# Substitutions in a minibinder against human Mucin-6

The target, from human Mucin-6 (MUC6): GHCSLEGGSFVTTFDARPYRFHGTCTYILLQSPQLPEDGALMAVYDKSGVSHSETSLVAVVYLSRQDKIVISQDEVVTNNGEAKWLPYKTRNITVFRQTSTHLQMATSFGLELVVQLRPIFQAYVTVGPQFRGQTRGLCGNFNGDTTDDFTTSMGIAEGTASLFVDSWRAGNCPAALERETDPCS

The starting minibinder, 98 residues long: GSAEEIRKLVEDAKKELEEARRLFEEAKRLAEEGNLEEAERLLTESILELLEAIFELREAARLAGDERLTEELERLAEELLKLIIEVERLYVEIYREE

Folding the sequences together gives this model.
Amino acid sequence: GHCSLEGGSFVTTFDARPYRFHGTCTYILLQSPQLPEDGALMAVYDKSGVSHSETSLVAVVYLSRQDKIVISQDEVVTNNGEAKWLPYKTRNITVFRQTSTHLQMATSFGLELVVQLRPIFQAYVTVGPQFRGQTRGLCGNFNGDTTDDFTTSMGIAEGTASLFVDSWRAGNCPAALERETDPCS
Amino acid sequence: GSAEEIRKLVEDAKKELEEARRLFEEAKRLAEEGNLEEAERLLTESILELLEAIFELREAARLAGDERLTEELERLAEELLKLIIEVERLYVEIYREE
């Protein structure tokens, strides 16, 4: 399964459903019982400096009981707040430079993250087949059906990206719907 | 969705593709002249235009009620992804020179 976070605040789910949102929060991309130690993958969005989008991806975070790995647009990688030289490893996770412009986080539990640092900060999430039907968050539920990919954290299938995205906030942030109704957006 | 909405999405995608091509050609000229910082900026703008066009084509494909139109719109979006790869290749060449 592939989920992508591309420039312009565009997202494509594991079931290939595209959408766009504008928000300045940390959002849950992926939760699953297949991720050890209560693992979750999260995306951080902030105000954009470019004319094509109000907001943009600024960091991707993998969080578990043991690790908080942050890969940010300033190209600094931290784990639990400590900056890391690449490559580095934990027990189940290896983070390394794939190319001059791409970093990769590879895991033993079927999650792979590729982050493109330049020219535009983008993220590509790959999960193994064991995740099918067992994912939640902005990347959707991976059940082969795009009609329910906008399922909220309460389990309600929504018709709009804004309500869906708001439900997956991982912090105290302004609602994305309020930003989408702004005449300047 | 309506046929008017699909036409508007496709027209917007065409405008964005035209601008992306103009930016890419200008970036190539700037790179040949050694103006690498400005070339990088235009390559980034070109990619953003292409992503906008791709999104609009994918939305048009979702709104299409006709299988042939859906396949045509998705094929066009795939062609734009290939163009993004070409633009990114030039960016990588310029980035390595810095």

## The site

The site combined target strands, carrying E6, F10, T12, R17 to R20, Q116 and Q122, with loops carrying G7, V50, H52 and R118 to I120.

Helix 2 of the starting binder supplied most of the interface. Its T44, I47 and L48 gathered around target I120, while L51, E52 and F55 covered target F10. From helix 3, E88 hydrogen-bonded to target Q116, and Y91 and Y95 lay against target R118.

All structures and outcomes described here were computed, not measured.

## Round 1: R58K/Y95E

Predicted affinity increased slightly, and the pair became the current lead. On helix 2, R58 had only grazed target T12 and P18, whereas lysine hydrogen-bonded to the first, rested against the second and formed a salt bridge with target E6. Binder E95 replaced tyrosine's hydrogen bond to target R118 with a salt bridge. Either new charge pair could explain the gain.

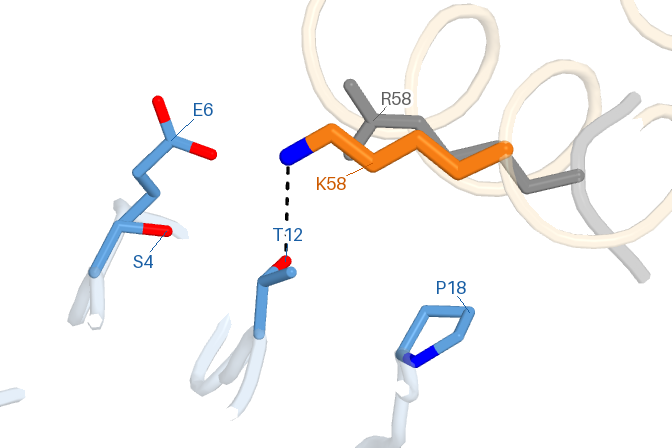
R58K beside target E6, T12 and P18, with the old side chain gray, the new one orange and target residues blue. Dashes in these pictures mark polar contacts in a single prediction; a bond that most other predictions lack is treated as absent in the text.

## Round 2: K58R/I84F

This variant was far less likely to bind, by the model, and was dropped. I84, on helix 3, had made no stable contact with the target. The variant could not be placed reliably, so contacts cannot explain the loss.

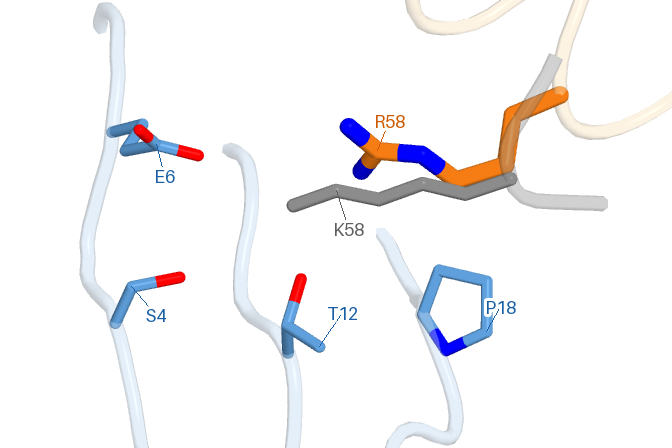
K58R with target E6, T12 and P18.

## Round 3: L48I/K58R

Predicted affinity was lower, so the current lead stood. Binder I48 met the same target residues as leucine: G7, V50, H52 and I120. Arginine gave up lysine's bonds to target E6 and T12, although binder E45 gained a hydrogen bond to target S51. The cost may have come from those lost bonds or from isoleucine's different branching.

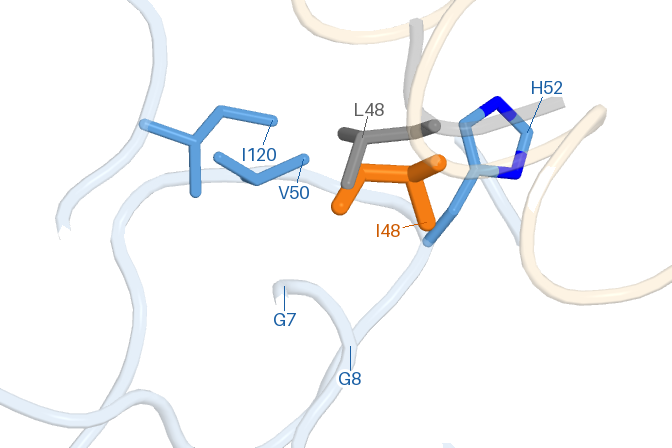
L48I among target G7, V50, H52 and I120.

## Round 4: K58R/L81W

The pair was predicted to be slightly advantageous and was carried forward. Here R58 kept the salt bridge to target E6, though not the hydrogen bond to T12. On helix 3, L81 had lacked a lasting partner, but tryptophan reached target E6, which binder L51 no longer touched. That longer reach may have helped.

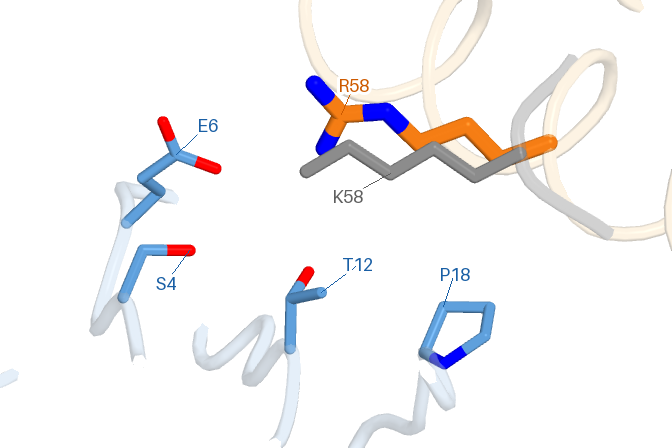
K58R near target S4, E6, T12 and P18.

## Round 5: T44I/W81L

Predicted affinity increased, and both substitutions entered the current lead. Binder I44 lay against target I120 as threonine had, perhaps offering a better hydrophobic match. Restoring L81 removed tryptophan's contact with target E6, while binder L51 regained its own and binder E45 met target H52. The two contributions could not be separated.

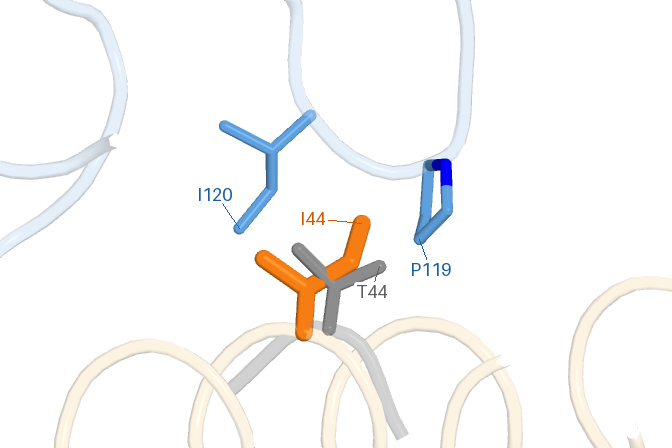
T44I beside target P119 and I120.

## Round 6: I44T/L48Y

By the model, this variant was more likely to bind, and it became the current lead. The restored T44 still touched target I120, and Y48 kept leucine's target neighbours, G7, V50, H52 and I120. A broad aromatic ring may cover this loop surface more fully, particularly where glycine leaves room.

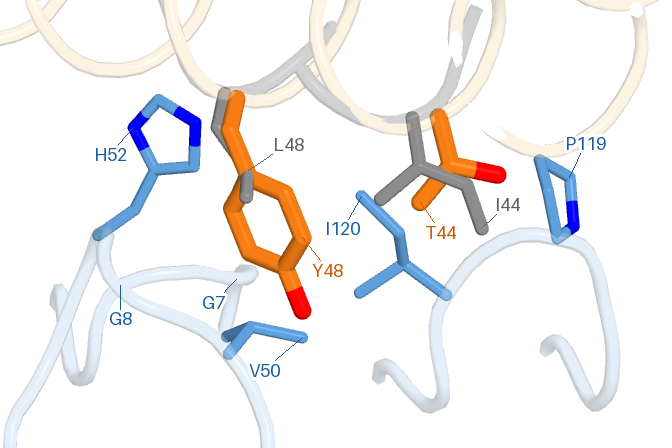
I44T/L48Y with target G7, V50, H52, P119 and I120.

## Round 7: Y48L

Predicted affinity decreased, and Y48 was retained. Leucine reached the same target residues as tyrosine. This single substitution isolated the preference for tyrosine, which presumably reflected a closer fit to the same partners.

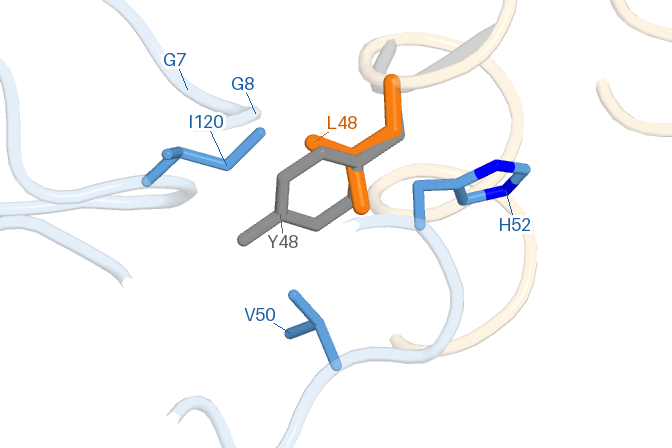
Y48L among target G7, V50, H52 and I120.

## Round 8: Y48L/L81R

Predicted affinity was about the same, and the current lead was kept. Binder position 48 held its usual contacts. R81 formed a salt bridge with target E6, while binder R58 left E6 for a hydrogen bond to target T12, and binder E49 regained a hydrogen bond to target H52. Since Y48L alone had been unfavorable, L81R appeared to compensate, plausibly through its charge pair.

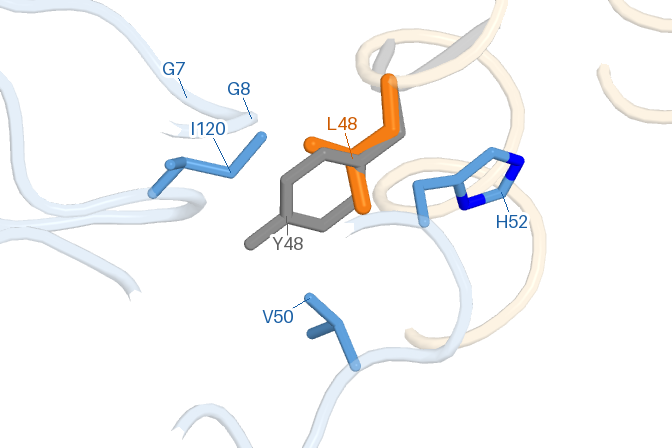
Y48L facing target G7, V50, H52 and I120.

## Round 9: E59L

Predicted affinity was slightly higher, and L59 was carried forward. Both glutamate and leucine at this helix 2 position merely brushed target P18. Nearby, however, binder R58 gained a hydrogen bond to target T12, and binder R62 settled against target R17 and hydrogen-bonded to T146. The benefit may therefore have been indirect.

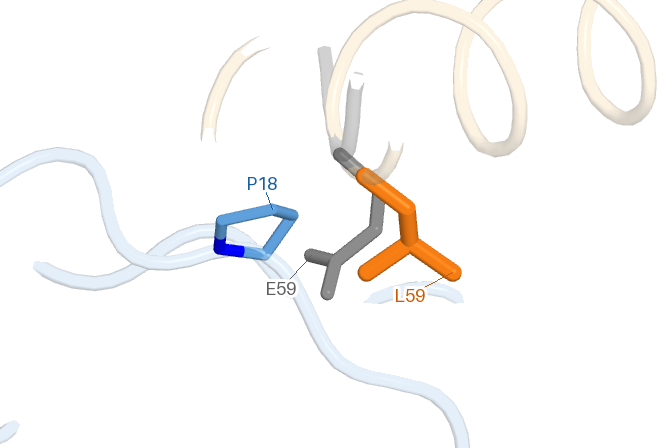
E59L beside target P18.

## Round 10: Y48L/L51M/L59E

The combination was predicted to be strongly damaging and was discarded. Binder M51 touched target E6 but lost leucine's contacts with G7 and F10. Binder R58 lost its hold on target T12 and P18, and binder R62 no longer leaned on target R17. Because two favorable substitutions were also undone, methionine's share of the loss remained unclear.

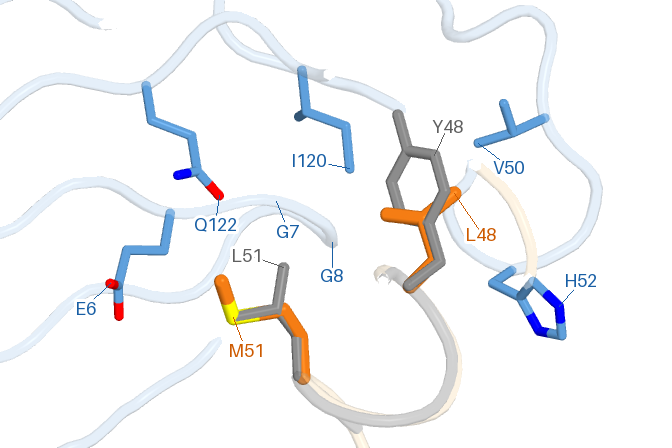
Y48L/L51M with target E6, G7, V50, H52 and I120.

## Round 11: E52W/F55D

Predicted affinity decreased sharply, leaving the current lead in place. Binder E52 had touched target F10 and formed a salt bridge with R20, while binder F55 had covered target F10, P18, Y19 and R20. The variant gave no trustworthy bound arrangement. Losing the salt bridge and putting a carboxylate on a largely nonpolar patch were both plausible causes.

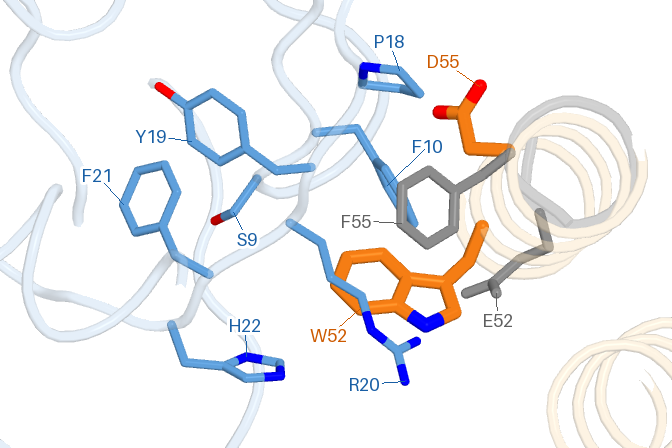
E52W/F55D with target F10, P18, Y19 and R20.

## Round 12: Y48L/L59E/I84L

Predicted affinity was far lower, and nothing was carried forward. Neither isoleucine nor leucine at binder position 84 engaged the target consistently. Binder R58 and R62 lost the same contacts as in round 10, suggesting that the shared reversions contributed, although an effect of L84 within the binder could not be excluded.

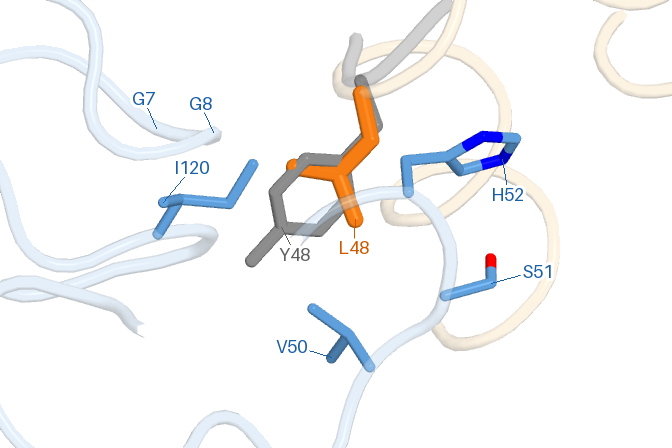
Y48L near target G7, V50, S51, H52 and I120.

## Round 13: R62Y/E88M

The pair was predicted to be tolerated, without a clear gain, and was not adopted. On helix 2, Y62 lay against target R17, P18 and T146, removing a positive charge near R17 but losing the hydrogen bond to T146. Binder M88 exchanged glutamate's hydrogen bond to target Q116 for contact with T101 and P119. These trades may have cancelled, or each may have mattered little.

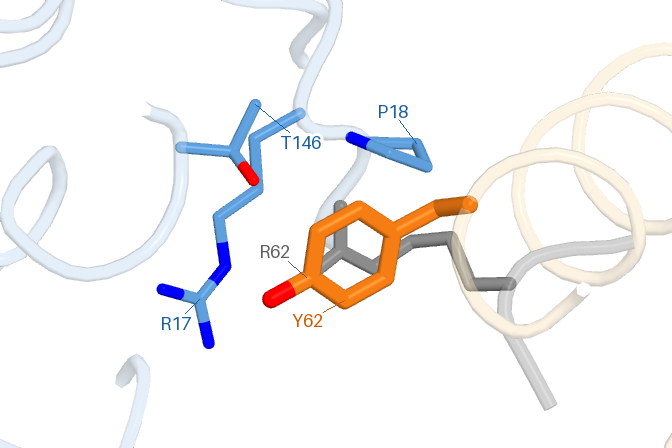
R62Y beside target R17, P18 and T146.

## Round 14: L51W/R62Y/T70A

Predicted affinity was essentially unchanged, and the current lead remained. Binder W51 kept leucine's partners and added a hydrogen bond to target Q122, while Y62 hydrogen-bonded to target R17. Position 70, on helix 3, had no persistent target contact before or after. Binder T44 lost contact with target I120, and R58 its bond to target T12, possibly offsetting the additions.

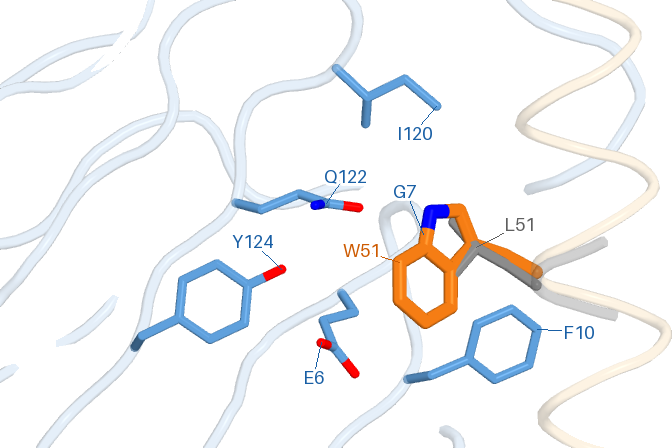
L51W among target E6, G7, F10 and Q122.

## The final design: L48Y/E59L/Y95E

The best design overall came from round 9: GSAEEIRKLVEDAKKELEEARRLFEEAKRLAEEGNLEEAERLLTESIYELLEAIFELRLAARLAGDERLTEELERLAEELLKLIIEVERLYVEIEREE

Its predicted affinity was far higher than that of the starting binder, and its interface was modelled with confidence.

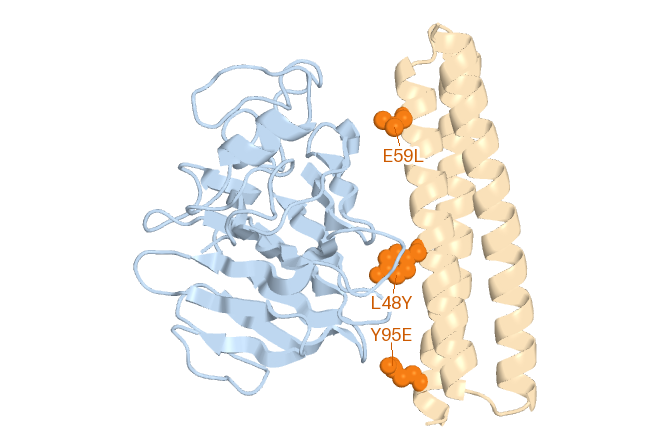
The final complex, with the target pale blue, the binder pale orange and the L48Y/E59L/Y95E side chains as orange spheres.

## What this target wants from a binder

The predictions favored a largely hydrophobic face on helix 2. Tyrosine was preferred to leucine at binder position 48, against target G7, V50, H52 and I120, with binder T44 and I47 alongside. Binder L51, E52 and F55 covered target F10, the glutamate also pairing with target R20. Tryptophan at 51 was tolerated in combination.

Around this core, leucine was slightly preferred to glutamate at binder position 59, and a basic residue at 58 could reach target E6 or T12. On helix 3, aromatic Y91 and acidic E95 met target R118, though Y95E was never tested alone against its parent. Binder positions 62 and 88 accepted other chemistry.

The predictions argued against replacing binder E52 and F55 together with tryptophan and aspartate, and against giving up Y48 without compensation. L48I, L51M, I84F and I84L also warrant caution, although each appeared only alongside other substitutions.